# Reworking a Nanobody Against a Helicobacter DUF493 Domain

The target was a DUF493 domain-containing protein from Helicobacter, and the binder was a nanobody of 125 residues, numbered sequentially along the chain. Structures and outcomes alike were computed: any change in binding described here is a prediction, and none was measured.

Target sequence: MQEIEGKPQIDYPTQWEYRIIGKDKKELEEIVKGIFPSSYTLKDGNTSHGGKFVSIVVSTEVASEEERNELFAKLKNHPHISMVL

Starting binder sequence: QVQLVESGGGVVQPGRSLRLSCAASGSSFILIGVGWYRQAPGKQRELVASILVVLDVTNYADSVKGRFTISRDNSKNTMYLQMNSLKPEDTAVYYCYADAYSISPTAGPRFYDYWGQGTQVTVSS

The two are predicted to dock like this:
């Protein structure tokens, strides 16, 4: 099988960051605690957009593309997460 | 990386209008949000208006609602703040702000924030 240009090449395991946007910071932190089974770090997102939205950044080691995508999907599908990047 | 440059500040009488501009230049990036902050002497920097670009949501500080309008021109990578019915309490240095990310094919997304250098707005009779 041959790969043509344009495919990403990520060596696993690797650190990965997710930017998570929602309406309540403590709620976002609790959601992350429930989704991420291994150690992770949190930092405040770079958003002072005011109003109803807040953001955090979650960094964790992912062992594979499958794990990376599974975590993304769990975040994206959570009803109280407005956006994940 | 991104550089933000404000313009349009000045000295005006109460009741008049000003339009601030913030031009963004630099390397490839994807905007998450943009906004205007202000800082009066002796006060903390406060949010004035913002656009959360990824959700297309606009927000204003209560003190400026109905008087100020934030907007963007995507074709020029420029953000604007239209300031109508200016009051002395609007006197401050106004900063533009951008929140962005880039995607590395070998390392995934990385998140950044950028601040302009500020432009002075003075409202006095």
């Amino acid at each position: 099988m041959q790969e043509i240009e344009g495919k990403p090449q990520i060596d696993y395991p690797t650190q990965w960051e997710y930017r998570i946007i929602g309406k309540d910071k403590k709620e976002l932190e609790e959601i992350v605690k429930g989704i991420f089974p291994s150690s992770y770090t949190l930092k405040d997102g770079n958003t002072s957009h005011g109003g109803k939205f807040v953001s955090i950044v979650v960094s964790t080691e992912v062992a594979s593309e499958e794990e990376r995508n599974e975590l993304f999907a769990k975040l994206k599908n959570h009803p109280h997460i407005s956006m994940v990047l | 990386q991104v550089q933000l440059v404000e313009s349009g500040g000045g000295v005006v009488q109460p009741g008049r209008s000003l339009r601030l501009s913030c031009a963004a230049s630099g390397s490839s990036f994807i905007l998450i949000g943009v906004g205007w902050y202000r800082q009066a002497p002796g006060k903390q920097r406060e949010l004035v208006a913002s656009i959360l670009v990824v959700l297309d949501v606009t927000n204003y500080a209560d003190s400026v609602k109905g008087r100020f309008t934030i907007s963007r021109d995507n074709s020029k990578n420029t953000m604007y703040l239209q300031m109508n019915s200016l009051k002395p309490e609007d006197t401050a240095v106004y900063y533009c702000y951008a929140d962005a990310y880039s995607i590395s094919p070998t390392a995934g997304p990385r998140f950044y924030d950028y601040w302009g250098q500020g432009t002075q707005v003075t409202v006095s009779s």

In the starting model, CDR3 did much of the work. Binder F111 lay among target E17, Y18, R19, V57 and L85, P109 sat against W16, and D99 formed a salt bridge with R19. Y97 rested on N46, while P105 and target Q9 were joined backbone to backbone. In CDR2, L52, V54, L55 and V57 covered a greasy patch that included F53 and M83, and the S50 side chain hydrogen-bonded to the backbone of H49. I32 in CDR1 met L85, and framework residues Y37 and L47 reached the loop around S48. Each design below applied one or more swaps to the baseline, meaning the best design so far.

1. The first design combined Y97->N/Y101->I/Y112->H, all in CDR3, and was predicted to weaken binding. Y97 had rested on target N46, and N97 made no steady contact. I101 kept its predecessor's place against L85, and residue 112 touched nothing steadily before or after. A new hydrogen bond from binder D113 to N46 did not make up the deficit. Asparagine lacks tyrosine's aromatic ring, which may have contributed, but the three swaps were not separated. The baseline stayed as it was.

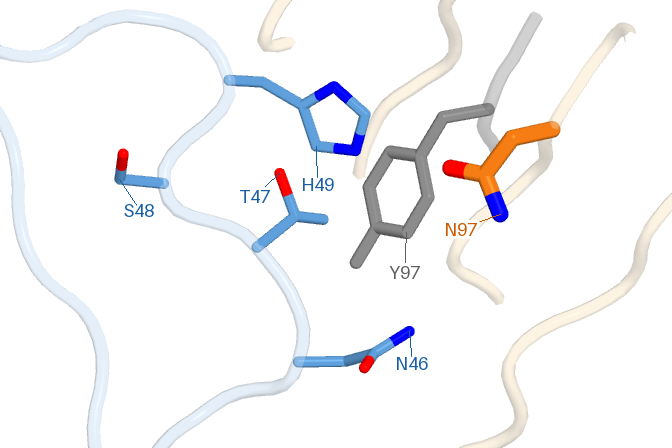
Y97->N beside target N46, T47, S48 and H49, with the old side chain in gray, the new one in orange and the target in blue. Only one of the repeated predictions is pictured each time, with dashes for its possible hydrogen bonds; the discussion ignores those that don't recur across predictions.

2. Next came S50->Y/V57->L in CDR2 with Y97->H in CDR3. Computed binding went down sharply. In the baseline, S50 hydrogen-bonded to the backbone of H49, V57 lay against F53, and Y97 met N46. The model gave no trustworthy placement for the variant, so its new contacts cannot be read. Tyrosine is far bulkier than serine and may not have fitted at position 50, though any of the three swaps could share the blame. The baseline was kept.

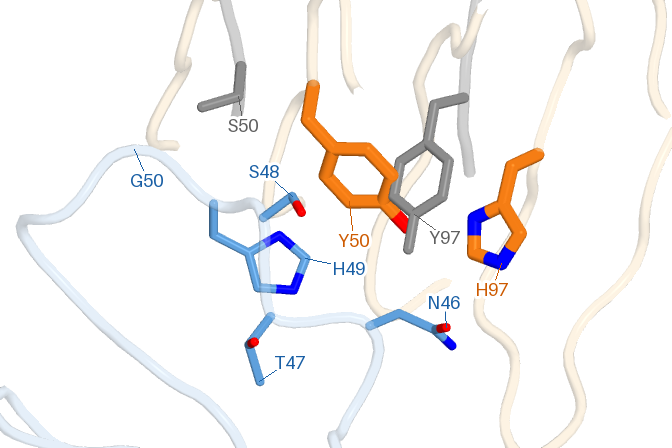
S50->Y and Y97->H near target N46, T47, S48, H49 and G50.

3. A single swap in CDR1, F29->R, was predicted to be neutral. Neither the phenylalanine nor the arginine had a steady contact with the target. That fits the result: exchanging a greasy ring for a positive charge would be expected to matter little where the side chain meets no partner. The baseline did not change.

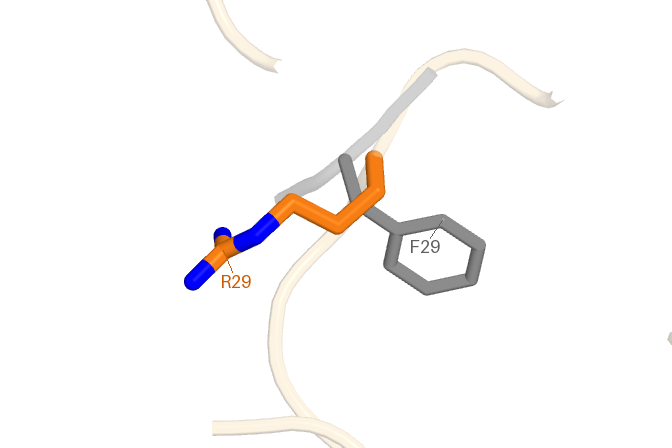
F29->R in CDR1, where no target residue is close enough to be drawn.

4. I32->V in CDR1 was paired with Y97->W in CDR3, and predicted affinity fell steeply. I32 had been against target L85 and Y97 against N46, but the variant's pose was too uncertain to show what replaced those contacts. Tryptophan is aromatic, as tyrosine is, but larger and without the hydroxyl, so aromaticity alone may not satisfy position 97. The pairing leaves the share of each swap open, and the baseline stood.

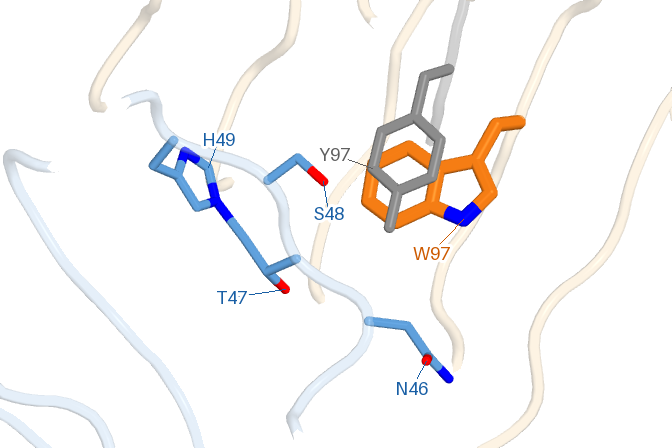
Y97->W near target N46, T47, S48 and H49.

5. Three CDR3 swaps, A100->V/A107->S/P109->Q, were together predicted to strengthen binding, and this design became the new baseline. P109 had lain against W16, whereas Q109 only grazed E17. Neighboring R110 now covered W16 and hydrogen-bonded to E17 through both its backbone and its side chain. Residue 100 had no steady contact in either version, and residue 107 lost a faint one with W16. The added R110 contacts may explain the gain, but which swap brought them about is unresolved.

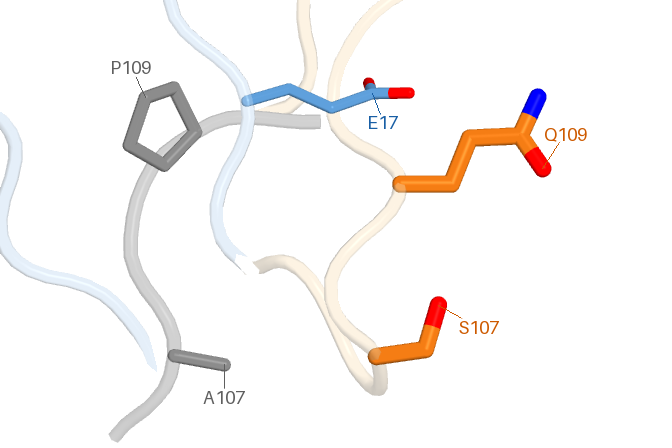
P109->Q and A107->S near target E17, with the old binder laid onto the new pose.

6. G108->A/F111->Y altered two more CDR3 positions, with a large predicted loss. G108 had lightly touched Q15 and E17, while F111 was surrounded by E17, Y18, R19, V57 and L85. No dependable pose emerged for the variant. Tyrosine adds a polar hydroxyl to phenylalanine's ring, which may suit this largely buried-looking contact poorly, yet the extra methyl at position 108 could equally be at fault. The baseline was retained.

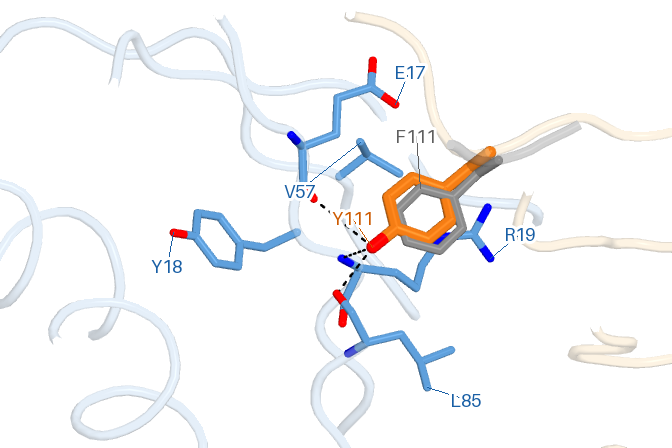
F111->Y among target E17, Y18, R19, V57 and L85.

7. I30->G, a lone swap in CDR1, was predicted to be beneficial and was carried forward. I30 had no steady contact, and G30 merely brushed target Q2. The larger change was a shift of the whole pose: V54 now reached L85, and I103 lay against P8 and W16, while R110 gave up its contacts with W16 and E17. Glycine removes a greasy side chain that had no partner, which may have made the shift easier.

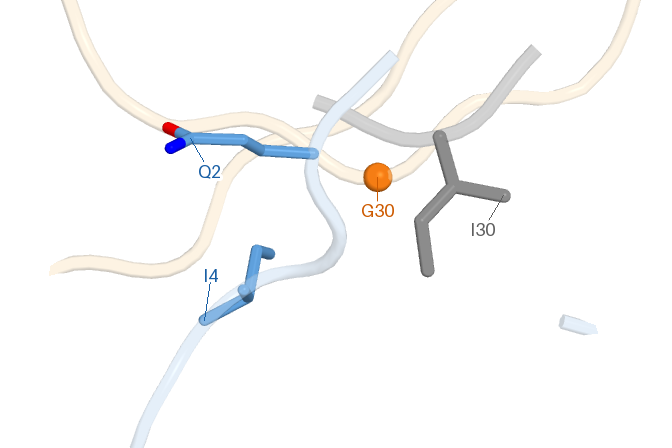
I30->G near target Q2 and I4.

8. In CDR3, D99->E/P105->L was predicted to be strongly deleterious. E99 preserved the salt bridge with target R19. L105 kept the backbone pairing with D11 and the contact with P8, and added one with Q9, while I103 lost P8. These contacts do not account for so large a drop. Glutamate carries the same charge on a longer side chain, and that length may be unwelcome, but P105->L changed at the same time. The baseline remained.

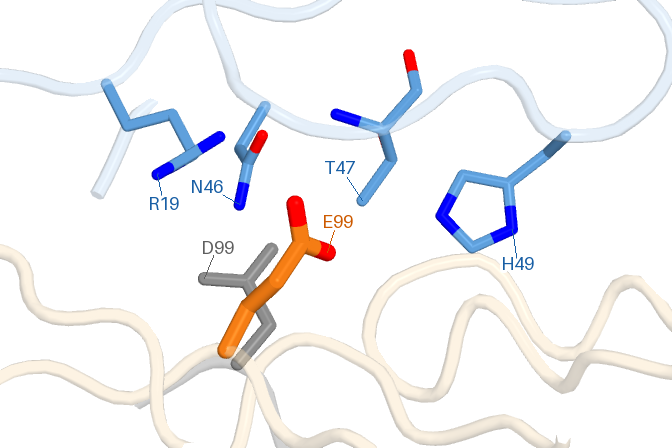
D99->E near target R19, N46, T47 and H49.

9. S50->A/Y97->K/D99->L brought another large predicted loss. Before the swaps, S50 contacted H49 and hydrogen-bonded to its backbone, Y97 lay against T47 and H49, and D99 held its salt bridge with R19. The variant had no reliable pose. Leucine has no charge with which to pair R19, a likely part of the cost, although the effects of the three swaps cannot be divided. The baseline was unchanged.

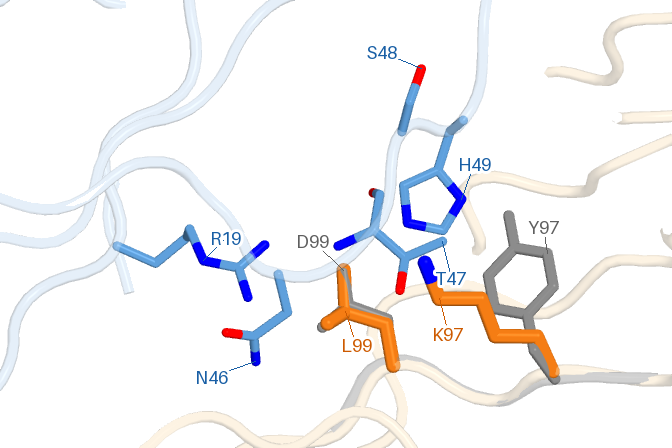
D99->L and Y97->K near target R19, N46, T47, S48 and H49, with the variant laid onto the earlier pose.

10. With D99->E/I103->G/Q109->P, computed binding dropped heavily. E99 kept the salt bridge with R19 and added contacts with N46 and H49, but G103 lost its hold on P8 and W16. Q109 had touched W16, paired backbone to backbone with E17, and used its side chain to hydrogen-bond to the backbones of E17 and L85; P109 retained only W16. Proline cannot supply glutamine's side-chain hydrogen bonds, a plausible share of the loss. The pose also shifted, and the baseline was not replaced.

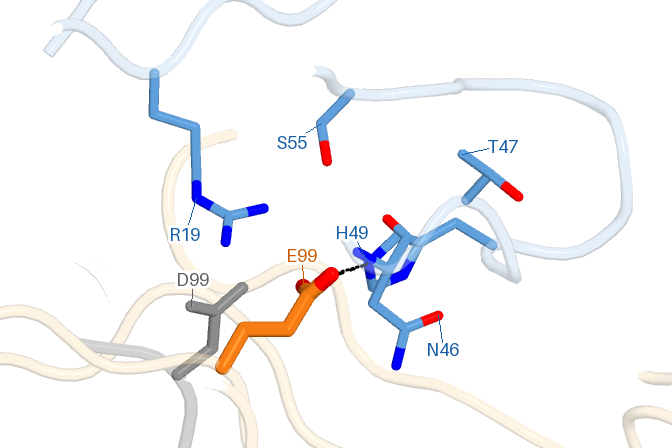
D99->E near target R19, N46, T47, H49 and S55.

11. F111->Q, tested alone, was predicted to weaken binding greatly. F111 had hydrogen-bonded to E17 through its backbone, and its ring had lain among E17, Y18, R19, V57 and L85. The variant's placement was not reliable. Glutamine is polar and has no ring, so it probably cannot fill this greasy setting as phenylalanine does. Here the loss belongs to a single swap. The baseline held.

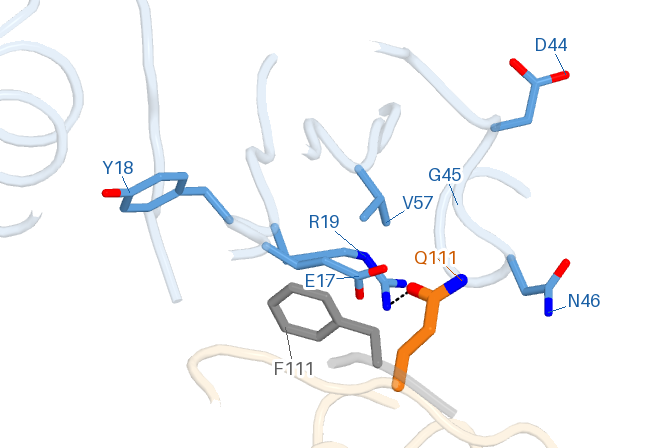
F111->Q near target E17, Y18, R19, D44, G45, N46 and V57.

12. F29->R/I32->V changed two CDR1 positions, and predicted affinity rose, making this the new baseline. F29 had grazed M1 and Q2, while R29 touched nothing steadily. V32 stayed against L85, as I32 had. Contacts from L55 to S82 and from I103 to P8 disappeared, so the contact list does not explain the gain. Valine is a slightly smaller greasy residue and may suit L85 well. F29->R had been neutral alone on an earlier baseline, which hints at I32->V without proving it.

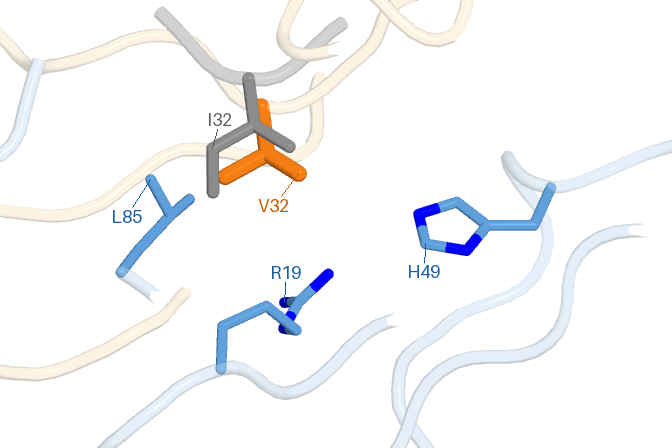
I32->V near target R19, H49 and L85.

13. P105->L/Q109->E was predicted to be severely deleterious. P105 had paired with D11 through the backbone, and Q109 had contacted W16 while hydrogen-bonding to E17 and L85. The model could not place the variant with confidence. Glutamate puts a negative charge near target E17, which is also negative, so repulsion is a reasonable suspicion, but P105->L may have contributed. The baseline carried on.

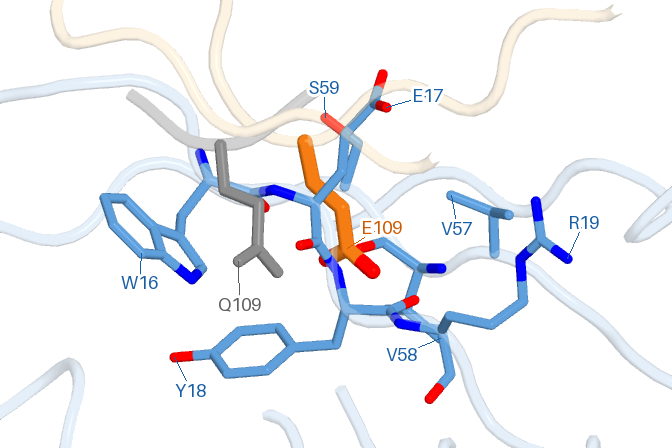
Q109->E near target W16, E17, Y18, R19, V57, V58 and S59, with the variant laid onto the earlier pose.

14. Y97->F/I103->P/D113->F altered three CDR3 positions and gave a large predicted loss. Y97 had lain against T47, I103 against I4 and W16, and D113 had lightly met N46. No firm pose was available afterward. Phenylalanine keeps tyrosine's ring but drops its hydroxyl, which may matter in this polar neighborhood; the other two swaps confuse the picture. The baseline survived.

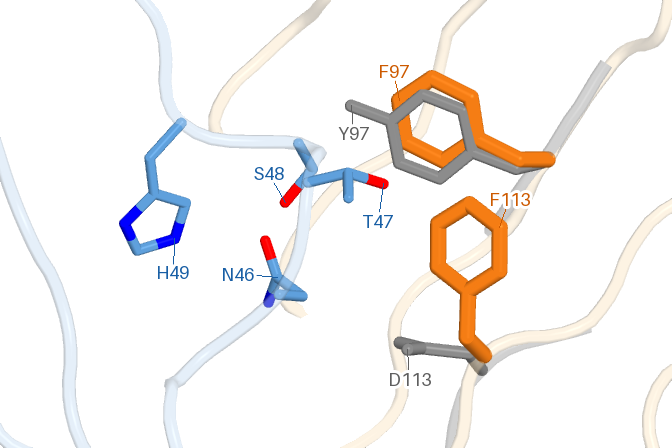
Y97->F and D113->F near target N46, T47, S48 and H49, with the variant laid onto the earlier pose.

15. S50->G/L52->S modified CDR2, and predicted affinity fell by a wide margin. S50 now only skimmed S48, whereas L52 sat firmly against I21 and F53. The variant's own contacts could not be determined with confidence. Serine is small and polar, a poor substitute for leucine beside two greasy residues, though the glycine may also have done harm. The baseline stayed in place.

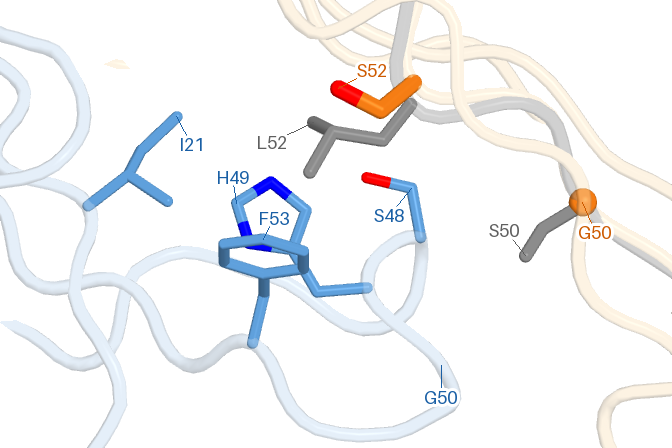
L52->S and S50->G near target I21, S48, H49, G50 and F53, with the variant laid onto the earlier pose.

16. I103->Y, alone in CDR3, was predicted to make next to no difference. The isoleucine had touched I4 and W16; the tyrosine kept I4 and exchanged W16 for P8. D99 also met S48, and D113 gained contact and a hydrogen bond with T47. Tyrosine's ring can still make greasy contacts, so one set may roughly have offset the other. The baseline was left alone.

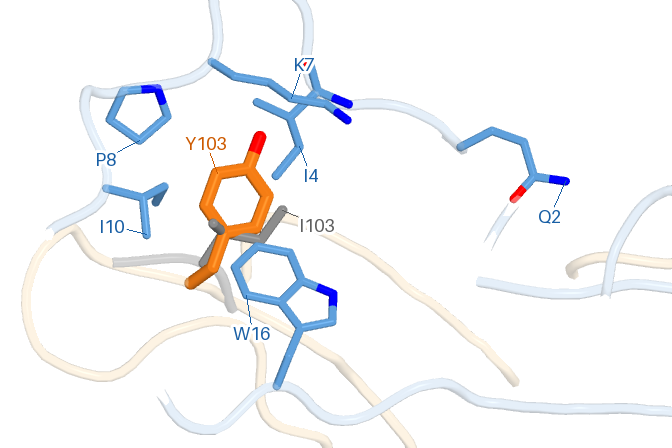
I103->Y near target Q2, I4, K7, P8, I10 and W16.

17. D99->E, now by itself, was predicted to weaken binding. The salt bridge with R19 persisted, and V32 gained a contact with R19, so the listed contacts do not explain the loss. The charge is unchanged and only the length differs, suggesting that the shorter aspartate fits better here. The baseline again stood.

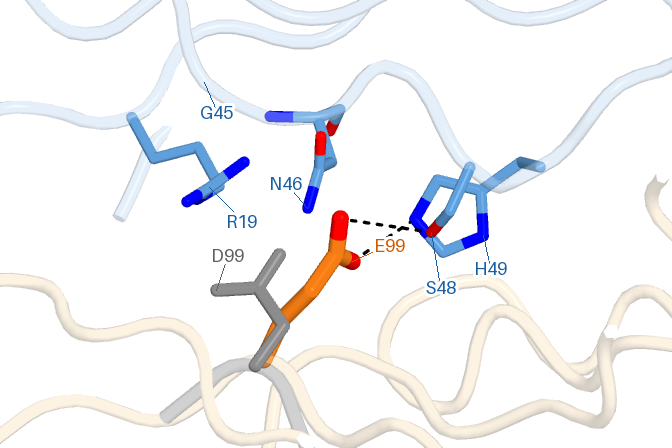
D99->E near target R19, G45, N46, S48 and H49.

The overall best was therefore design 12, predicted to bind far better than the starting binder. It carries F29->R, I30->G, I32->V, A100->V, A107->S and P109->Q.

Final binder sequence: QVQLVESGGGVVQPGRSLRLSCAASGSSRGLVGVGWYRQAPGKQRELVASILVVLDVTNYADSVKGRFTISRDNSKNTMYLQMNSLKPEDTAVYYCYADVYSISPTSGQRFYDYWGQGTQVTVSS

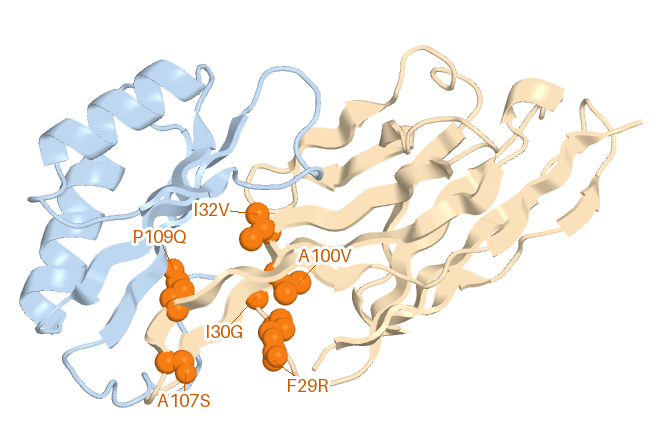
The whole final complex, with the target in pale blue, the binder in pale orange, and the side chains that differ from the start as orange spheres.

What does this target want from a binder? The predictions favor a greasy aromatic at position 111, set among E17, Y18, R19, V57 and L85. Glutamine there was costly by itself; tyrosine also failed, but alongside another swap. Position 99 calls for a negative charge to pair with R19, and aspartate is preferred to the longer glutamate, which lost ground even alone.

Around F53, M83 and L85, the CDR2 residues L52, V54, L55 and V57 offer greasy side chains, and a polar replacement at 52 is best avoided, though it was tested only in company. Position 32 needs a modest greasy residue against L85, and valine serves. Position 103 is more forgiving: isoleucine and tyrosine scored alike, while glycine and proline appeared only in losing combinations.

Glutamine at 109 can touch W16 and hydrogen-bond to the backbones of E17 and L85; proline and glutamate look less suitable there. The predictions also favor keeping Y97, S50 and P105, since every design that changed them lost, but none of those swaps was tested alone. Glycine at position 30 helped by itself, a reminder that a residue with little direct contact can still influence the predicted pose.